Successive substitutions in an antibody Fv against a bacterial PRD domain

Target, a PRD domain-containing protein from Clostridium (possibly one domain of a longer protein): MNLKERIKILKDANQIDNSVEVSLLNIINMFWDNFNIKLTEKNGSMLITHLAVALERIKQGKCKTGIDEDIYKEIQQNEFYGKSVNALSKIADICNIDIPYNEQTFIIMHLCTLFQNNLWESD

Starting binder, an antibody Fv made of a VH and a VL domain: VH: DVKLQESGGGLVQPGGSLKLSCAASGFTYDDSFDSWVRQTPEKRLEWVAYISPIFGSTYYPDTVKGRFTISRDNAKNTLYLQMNSLKEDTAMYYCARRVFYDGELLPMDVWGAGTTVTVSS VL: DIQMTQSPSSLSASLGGKVTITCKASQDVGIWLAWYQHKPGKGPRLLIHYTDDLAPGIPSRFSGSGSGRDYSFSISNLEPEDIATYYCLQRKTSSTFGGGTKLEIK

Backbone model:
């Protein structure tokens, strides 16, 4: 299974709508264009699945509580935090939405994980 | 299905050392938040160690800081607790993991069955 | 550290009845409160997270409520399998358990 198939499965199961589907496809392209990262099922399935669920919650006004305060302070000290904040800004632009702070915390955690793992794999 | 299994408990003399293991299946440790929690003979539950997936940072309460070390081996999918200078540490020791459900990070939802450590002369 | 004072330490109730257990935090813990069930020979079982959200697979006869520093947990329609020790847990900062409540069915 690849990421486009994953997104189609979520769409066909009515877990996301057309606008979220389009946003996720544009986000995949953004990682290639802006970060030189090809998102695949292996490196991107967790991020894409989380984004799908989070974007639907945001659209429905059903935002969840964010990540634990202690954990987020640790994330803010990660060497990839700045890069993740930049990527989040581009995701928000693609989706044409304001992402609530609590949702940002989980998205940034997944972004830091992506960038850290990509560093190791690209070696 | 996620499963945790502790091992390495036993009887140890005061001042001694013991290393606990927690084998995990169904996931990798490099994307999980793992803890050791103990139940004392008085039936209190106490957090004793926590390891972050992002940096491998470790955290301990004052009661065990400097004596206990949490670590993990991602290749073996195994979490460890090295316990040194044992004293009032008799307890059932559990490993625990936080999992994602419906896009949220639950509190410690996956637990092992525990391994007993007895500190006795 | 945030201290959790759990009451009562033990309690006895009849089958089909209802019990309520409370936890008081030394500081505001907001939504960051969970409840666990613990039976001998097994690891603790998550019942409730975010103060009042049932964990996956937990029946609706378990419930939670509260805010700020004051939290409650109830079991209705008590069944024999509910014999256990119950713990609250705050996760606003670090992790701190309440002292536990041993439930017996008479």
């Amino acid at each position: 299974m690849n990421l486009k198939e994953r997104i189609k499965i979520l769409k066909d199961a009515n877990q996301i709508d057309n606008s979220v589907e389009v946003s996720l496809l544009n986000i995949i392209n953004m990682f290639w264009d802006n970060f030189n990262i090809k998102l695949t099922e292996k490196n991107g399935s967790m991020l894409i699945t989380h984004l799908a669920v989070a974007l639907e919650r945001i659209k429905q006004g059903k935002c969840k509580t964010g990540i634990d305060e202690d954990i987020y302070k640790e994330i803010q000290q990660n060497e990839f935090y700045g890069k993740s904040v930049n990527a989040l800004s581009k995701i928000a632009d693609i989706c044409n939405i304001d992402i609530p702070y609590n949702e940002q915390t989980f998205i940034i955690m997944h972004l830091c994980t992506l960038f850290q793992n990509n560093l190791w794999e690209s070696d | 299905d996620v499963k945790l299994q502790e091992s390495g408990g036993g009887l140890v003399q005061p001042g001694g050392s013991l290393k606990l293991s927690c084998a995990a299946s169904g996931f990798t440790y490099d994307d999980s938040f793992d803890s050791w929690v103990r139940q004392t003979p008085e039936k209190r539950l106490e957090w004793v160690a926590y390891i972050s997936p992002i940096f491998g940072s470790t955290y301990y309460p004052d009661t065990v800081k400097g004596r206990f070390t949490i670590s993990r081996d991602n290749a073996k999918n195994t979490l460890y607790l090295q316990m040194n200078s044992l004293k009032e540490d008799t307890a059932m020791y559990y490993c625990a993991r936080r999992v994602f459900y419906d896009g949220e990070l639950l509190p410690m939802d996956v637990w092992g069955a525990g391994t007993t450590v007895t500190v006795s002369s | 550290d945030i201290q959790m004072t759990q009451s009562p330490s033990s309690l006895s109730a009849s089958l089909g009845g209802k019990v309520t257990i409370t936890c008081k935090a030394s500081q505001d813990v907001g939504i960051w409160l969970a409840w666990y069930q613990h039976k001998p020979g097994k690891g603790p079982r998550l019942l409730i997270h975010y103060t009042d959200d049932l964990a996956p697979g937990i029946p609706s006869r378990f419930s939670g409520s509260g805010s700020g520093r004051d939290y409650s947990f109830s079991i209705s329609n008590l069944e024999p399998e509910d014999i256990a020790t119950y713990y609250c847990l705050q996760r606003k900062t670090s992790s701190t358990f309440g002292g536990g409540t041993k439930l017996e069915i008479k």

PRDs are regulatory domains best known from bacterial proteins that control sugar-uptake genes. In what follows, H: and L: mark residues of the binder's heavy and light chains, numbered sequentially along each chain, and residues without a prefix belong to the target. The structures and the outcomes alike were computed, the latter by scoring the predicted binding interface; nothing here was measured.

The site combined a greasy helical surface with a polar loop. I71, I75, F106 and M109 supplied much of the hydrophobic area, while D68, E69, D70, E74 and E79 made its edge strongly acidic, and K64 and R57 added positive charge. In the starting model the heavy chain covered the helices: H:F33 and H:Y50 lay against I71, H:F55 against E74, I75 and N78, and H:F100 against F106, M109 and H110. The light chain sat over the loop from K64 to D68 and the residues just after it. Both H:R98 and L:R91 formed salt bridges with D68.

Round 1 tested H:F55→W + H:R98→Y. Basically, the pair was predicted to push binding downward, and the starting design remained the baseline. H:F55, in CDR-H2, had packed on E74, I75 and N78, and H:R98, in CDR-H3, had held its salt bridge with D68. The new interface was not modelled reliably, so the contacts of the replacements cannot be read. Tyrosine carries no positive charge to offer D68, which may have contributed, but the two changes were not separated.

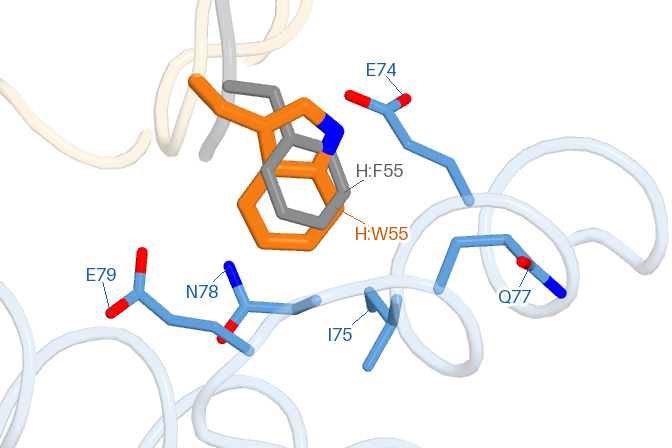
Close-up of H:F55→W, with the old side chain in gray, the new one in orange and the target's E74, I75, Q77, N78 and E79 in blue. These views use one predicted model apiece and draw its polar contacts as dashes; the text goes by what most predictions agree on, which may be fewer bonds.

Round 2 tested L:W32→F + L:R91→H. The complex between the target and this variant was predicted to bind more tightly than the running best, and it became the new baseline. L:W32, in CDR-L1, had packed on T65, I67 and D68; the smaller phenylalanine kept I67 and D68. In CDR-L3, L:H91 exchanged the salt bridge with D68 for a hydrogen bond to the same residue. Elsewhere, L:D53 gained a salt bridge with K64. The gain may reflect a polar link to D68 surviving in a less bulky form, though the pair was judged only as a whole.

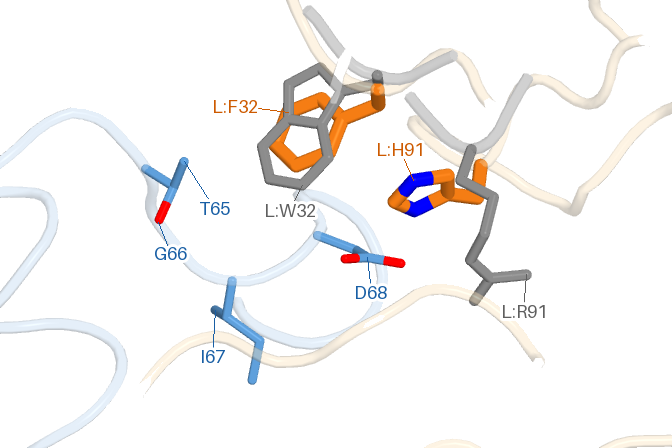
Close-up of L:W32→F and L:R91→H, with the target's T65, G66, I67 and D68.

Round 3 tested H:S52→D + H:F100→H. It seems that this pair, when placed in the baseline, was highly unfavorable to predicted binding, and it was not kept. H:S52, in CDR-H2, had been hydrogen-bonded to E74, and H:F100, in CDR-H3, had packed on F106, M109 and H110. No dependable arrangement emerged for the variant. A plausible reason is that aspartate brought negative charge towards an acidic residue while histidine put a more polar ring on a greasy patch.

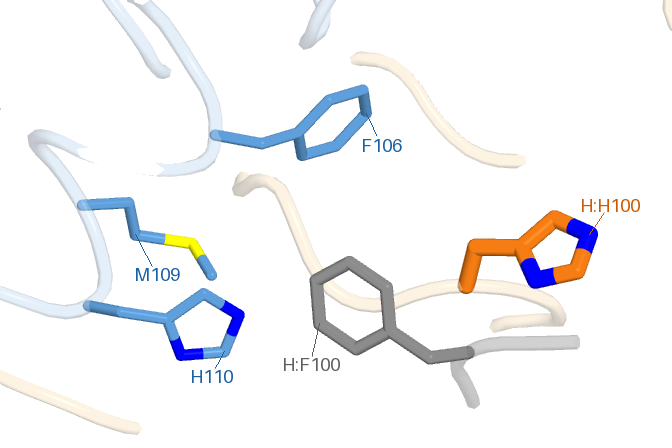
Close-up of H:F100→H, the variant laid onto the earlier design's pose, with the target's F106, M109 and H110.

Round 4 tested H:I54→T + H:F55→Q + H:Y59→H + H:F100→R. Against the target, this variant was predicted to perform far worse than the running best, and the baseline stood. Three of the changes fell in CDR-H2, where H:I54 had packed on I75 and M109, H:F55 on E74, N78 and Q116, and H:Y59 had both packed on E74 and hydrogen-bonded to it. The fourth replaced H:F100 in CDR-H3, which rested on F106, M109 and H110. The variant's own contacts were left unresolved. Much hydrophobic surface was exchanged for polar groups at once, which probably explains the size of the loss without showing which position mattered most.

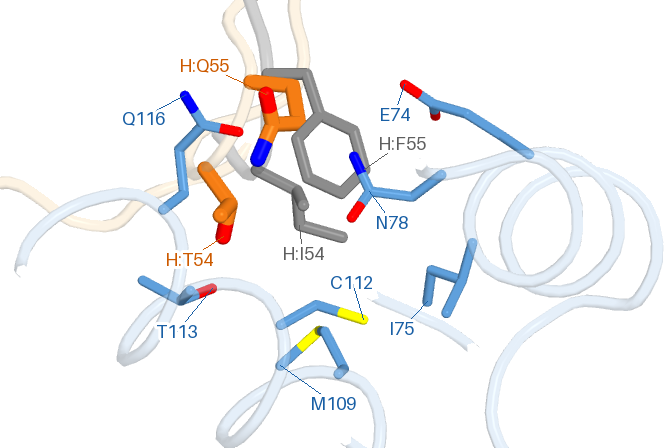
Close-up of H:I54→T and H:F55→Q, the variant laid onto the earlier design's pose, with the target's E74, I75, N78, M109, C112, T113 and Q116.

Round 5 tested H:G103→Y + L:T93→G. The variant was expected to show much weaker predicted binding than the running best, and it was set aside. H:G103, in CDR-H3, had only grazed H50, V53, R57 and F106, and L:T93, in CDR-L3, had made a marginal contact with D70. Neither replacement could be placed with confidence. With four target residues already close to H:G103, a large tyrosine ring may simply have lacked room there, but the effect of the light-chain change remains unknown.

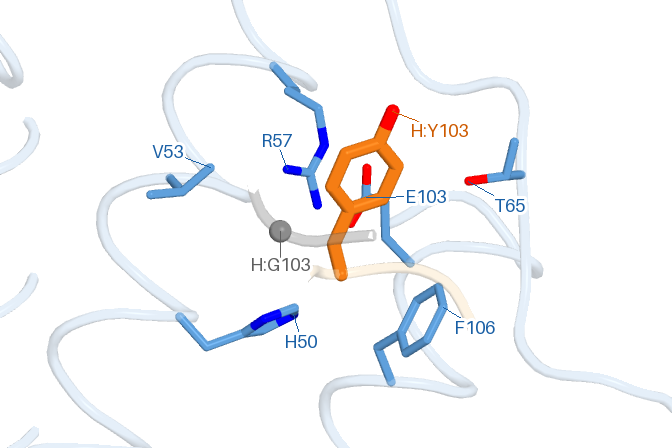
Close-up of H:G103→Y, the variant laid onto the earlier design's pose, with the target's H50, V53, R57, T65, E103 and F106.

Round 6 tested H:S52→H + H:F55→H. By prediction the double mutant would be classed as strongly affinity-reducing, so the baseline did not move. Both residues belong to CDR-H2: H:S52 had hydrogen-bonded to E74, and H:F55 had packed on E74, N78 and Q116. The model of the variant was too uncertain to show what the histidines did. One likely factor is the loss of a fully hydrophobic ring at H:55, although the larger side chain at H:52 cannot be excluded.

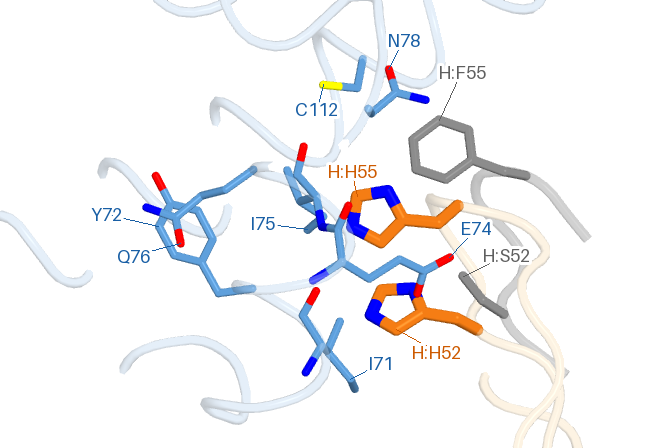
Close-up of H:F55→H and H:S52→H, the variant laid onto the earlier design's pose, with the target's I71, Y72, E74, I75, Q76, N78 and C112.

Round 7 tested H:R98→H + L:K92→L. Basically, this combination was predicted to push binding sharply downward, and it was discarded. H:R98 had bridged to D68 from CDR-H3, and L:K92 had packed on E69 from CDR-L3. No trustworthy contacts were available for the new residues. Both changes weakened or removed positive charge facing an acidic stretch, which offers a simple explanation for the pair but not for either member alone.

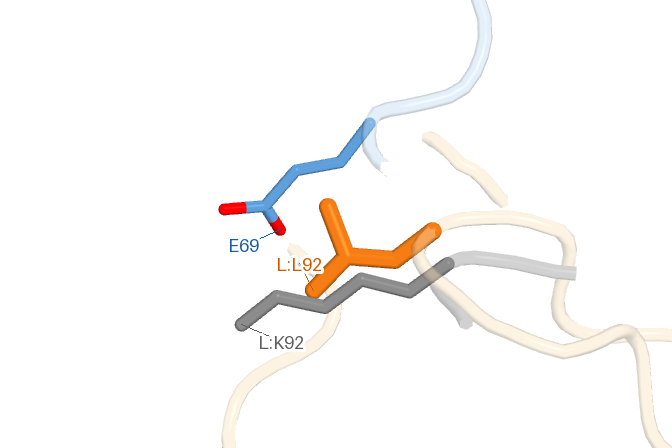
Close-up of L:K92→L, with the target's E69.

Round 8 tested H:I54→L + H:L105→G + L:I31→Y. The complex between the target and this variant was predicted to bind far less tightly than the running best, and the baseline was retained. H:I54 had packed on I75 and M109, H:L105, in CDR-H3, on F106, and L:I31, in CDR-L1, had lightly touched K64 and T65. The altered interface was not defined well enough to interpret. Glycine has no side chain with which to cover F106, so H:L105→G is a reasonable suspect, but the other two changes were never cleared.

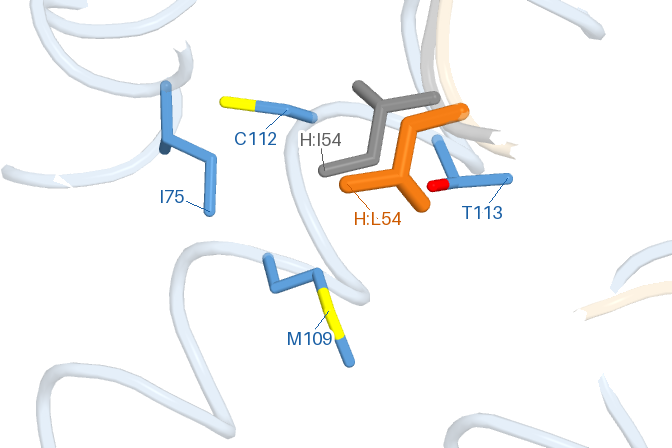
Close-up of H:I54→L, with the target's I75, M109, C112 and T113.

Round 9 tested H:R98→H + H:L105→N. It seems that these CDR-H3 substitutions, when placed in the baseline, were strongly unfavorable to predicted binding, and neither was carried forward. The baseline had used H:R98 for its salt bridge with D68 and H:L105 for packing on F106. Again the variant gave no reliable view of its contacts. A weaker positive charge beside D68 and a polar amide beside F106 would both be expected to hurt, and the round could not apportion the damage.

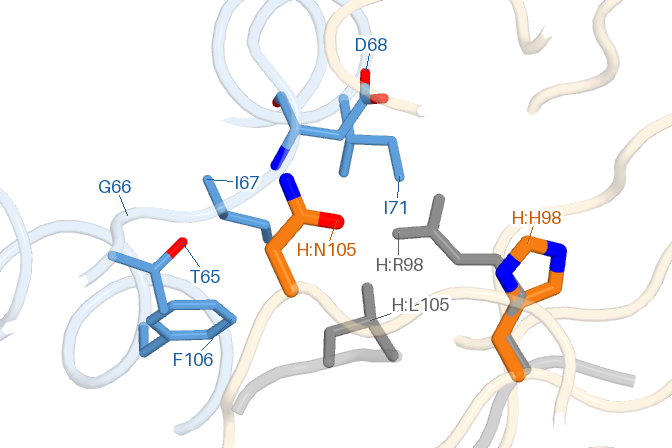
Close-up of H:L105→N and H:R98→H, with the target's T65, G66, I67, D68, I71 and F106.

Round 10 tested H:S52→K + H:Y59→F + L:D53→S. Against the target, this variant was predicted to perform about on par with the running best, and the baseline was left as it was. At H:52 the hydrogen bond to E74 gave way to lysine packing on I71. H:F59 kept the packing on E74 but lost the tyrosine's hydrogen bond, and L:S53, in CDR-L2, no longer had the aspartate's salt bridge with K64. The three effects may have offset one another, or each may have been small; the contacts do not decide between these readings.

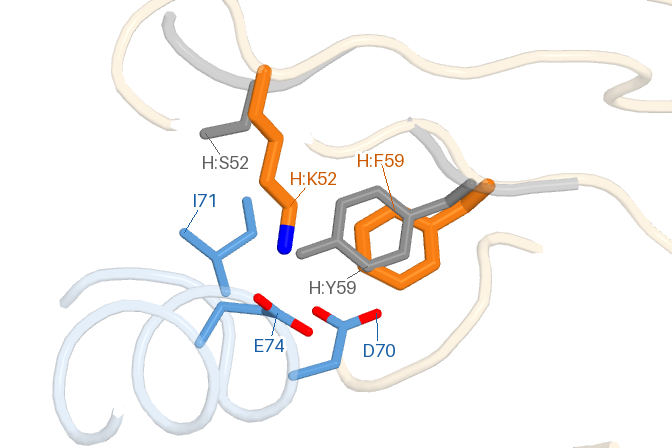
Close-up of H:S52→K and H:Y59→F, with the target's D70, I71 and E74.

Round 11 tested L:T51→A + L:S95→R. The variant was expected to show stronger predicted binding than the running best, and it became the new baseline. L:51, in CDR-L2, had no steady target contact before or after. L:S95, in CDR-L3, had none either, but the arginine formed salt bridges with D68 and D70. L:Y50 also gained a hydrogen bond to the backbone of G66, L:D52 a salt bridge with K64, and L:K92 a backbone-to-backbone hydrogen bond with D70. Positive charge near two aspartates is the most direct explanation, though L:T51→A was not tested separately.

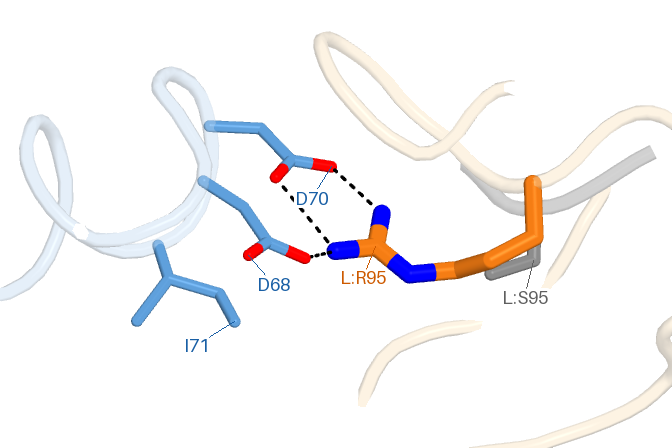
Close-up of L:S95→R, with the target's D68, D70 and I71.

Round 12 tested H:F55→I + H:E104→Q + L:I31→Y. The triple mutant would be classified, by prediction, as affinity-enhancing, and it replaced the baseline. H:F55 had packed on I75 and N78, whereas isoleucine only skimmed Q116. H:E104, in CDR-H3, had packed on T65; glutamine packed on R57 and F106 instead. L:Y31 touched K64 as well as the T65 that isoleucine had covered. H:S57 and L:Y50 gained packing on E74 and K64 respectively, while H:L105 lost F106 and L:Y50 its hydrogen bond to the backbone of G66. The broader contacts at H:104 and L:31 may have outweighed the retreat at H:55. L:I31→Y had also been part of the heavily losing round 8, so its company evidently mattered.

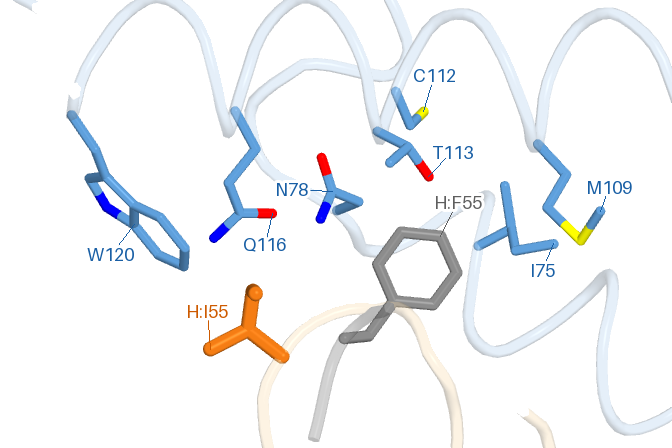
Close-up of H:F55→I, with the target's I75, N78, M109, C112, T113, Q116 and W120.

Round 13 tested L:F32→Y + L:H91→Y. Basically, these two tyrosines were predicted to push binding steeply downward, and the baseline was kept. L:F32 had packed on T65, G66, I67 and D68; its replacement was left with a hydrogen bond to the backbone of G66. L:H91 had both packed on D68 and hydrogen-bonded to it, but tyrosine barely reached that residue. H:L105 regained F106, yet H:Q104 lost R57 and L:Y31 lost K64 and T65. The broad loss of loop contacts fits the result, without assigning it to one tyrosine.

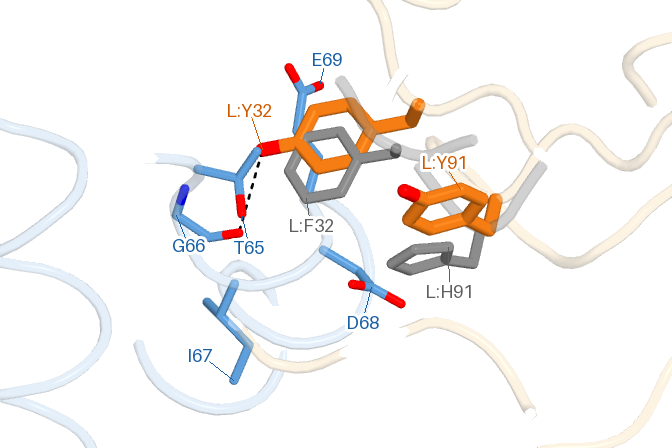
Close-up of L:F32→Y and L:H91→Y, with the target's T65, G66, I67, D68 and E69.

Round 14 tested H:F33→V + H:S52→D. The complex between the target and this variant was predicted to bind less tightly than the running best, so neither change was adopted. H:F33, in CDR-H1, had packed on I71 and M109, and the smaller valine held no steady contact. H:52 had none in either model. H:I54 gained C112, but H:S57 lost its packing on and hydrogen bond to E74, and H:F100 lost F106. Valine's smaller size probably contributed, with added negative charge near E74 a second possibility.

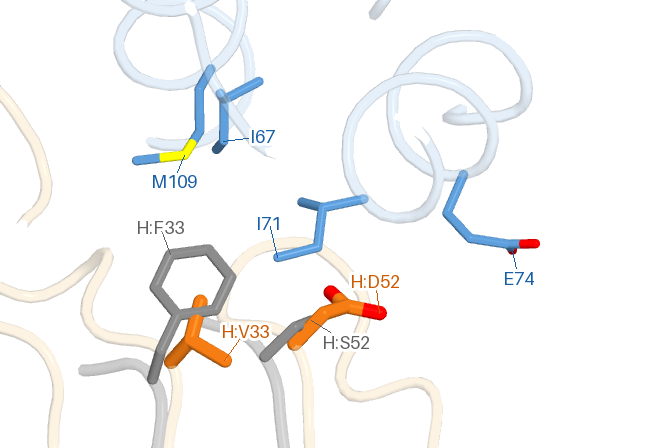
Close-up of H:F33→V and H:S52→D, with the target's I67, I71, E74 and M109.

Round 15 tested H:I55→R + H:F100→M + H:D102→L + L:F32→R. It seems that this set, when placed in the baseline, was favorable to predicted binding, and it was carried forward. H:R55 replaced a marginal touch on Q116 with a salt bridge to E79, packing on F80 and a hydrogen bond from its own backbone to Q116. H:M100 packed on H50 and M109, giving up F106 and H110, and H:L102 added packing on V53 while keeping its backbone hydrogen bond to R57. L:R32 bridged to E69, packed on I67 and hydrogen-bonded to the backbones of G66 and I67. H:S57 lost E74 and L:Y50 lost K64, but H:L105 recovered F106. The two new arginines met acidic partners, a likely though unisolated source of the gain.

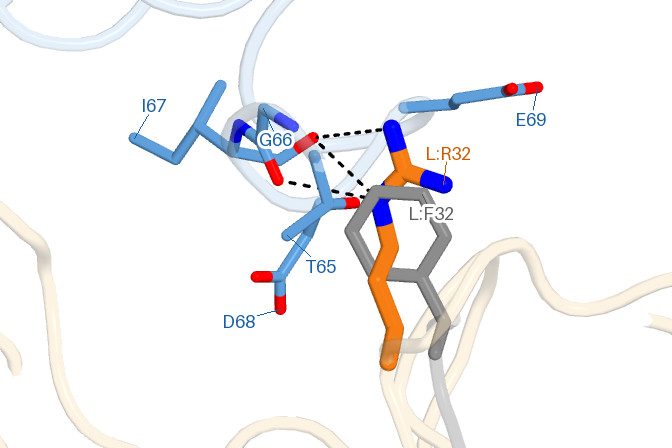
Close-up of L:F32→R, with the target's T65, G66, I67, D68 and E69.

Round 16 tested L:R32→V + L:T93→F. Against the target, this variant was predicted to perform worse than the running best, and the baseline again held. L:V32 lost the salt bridge with E69 and the hydrogen bonds to the backbones of G66 and I67, only brushing T65 and G66. L:F93 shifted its packing from D70 to E69. H:R55 also lost F80, and L:S94 its backbone hydrogen bond to D70. Valine cannot replace arginine's charge, which probably explains part of the decline; the share due to phenylalanine is unknown.

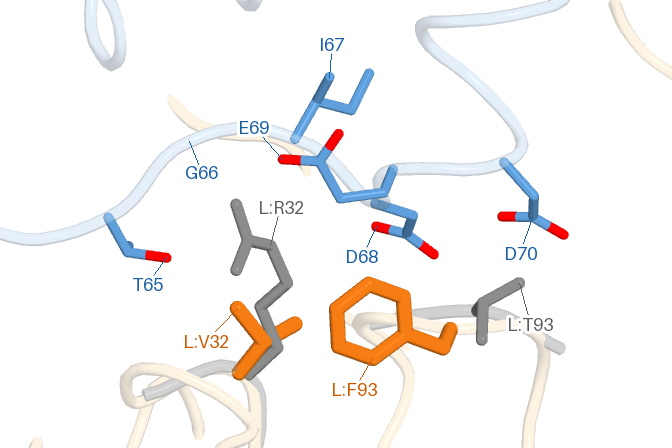
Close-up of L:R32→V and L:T93→F, with the target's T65, G66, I67, D68, E69 and D70.

The round 15 variant was therefore the overall best, predicted to bind far better than the starting design, with a confidently modelled interface. It differed from the start by H:F55→R, H:F100→M, H:D102→L, H:E104→Q, L:I31→Y, L:W32→R, L:T51→A, L:R91→H and L:S95→R.

Final design: VH: DVKLQESGGGLVQPGGSLKLSCAASGFTYDDSFDSWVRQTPEKRLEWVAYISPIRGSTYYPDTVKGRFTISRDNAKNTLYLQMNSLKEDTAMYYCARRVMYLGQLLPMDVWGAGTTVTVSS VL: DIQMTQSPSSLSASLGGKVTITCKASQDVGYRLAWYQHKPGKGPRLLIHYADDLAPGIPSRFSGSGSGRDYSFSISNLEPEDIATYYCLQHKTSRTFGGGTKLEIK

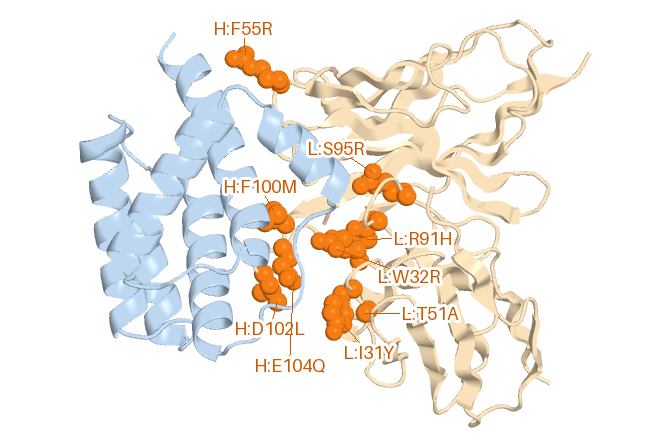
The whole final complex, with the target in pale blue, the binder in pale orange and the side chains that differ from the start shown as orange spheres.

For this target, the predictions favor a binder that matches greasy side chains to the helices and positive charge to the acidic edge. On the heavy chain, H:F33 suited I71 and M109, H:I54 suited I75, N78 and C112, and H:L105 suited I67 and F106; the replacements tried at these positions all lost, though always in company. H:100 appeared to need a hydrophobic side chain: methionine was accepted in a winning set, while histidine and arginine appeared only in heavily losing ones. H:55 was less simple, since tryptophan, glutamine and histidine accompanied losses, whereas isoleucine and then arginine accompanied gains, the latter by reaching E79.

Charge was best placed residue by residue. The predictions favor arginine at H:98 for D68, at L:95 for D68 and D70, and at L:32 for E69, with lysine at L:92 beside E69. At L:91, histidine served D68 better than tyrosine, and better than arginine, in the paired exchanges of rounds 13 and 2. Acidic residues at L:52 and L:53 can answer K64, although losing the one at L:53 carried no visible cost when two other changes came with it. What the predictions advise against is aspartate at H:52, near E74, bulk at H:G103, and a polar or missing side chain at H:105, over F106. Most of these lessons rest on combined substitutions, so single changes at each position would be the natural way to test them.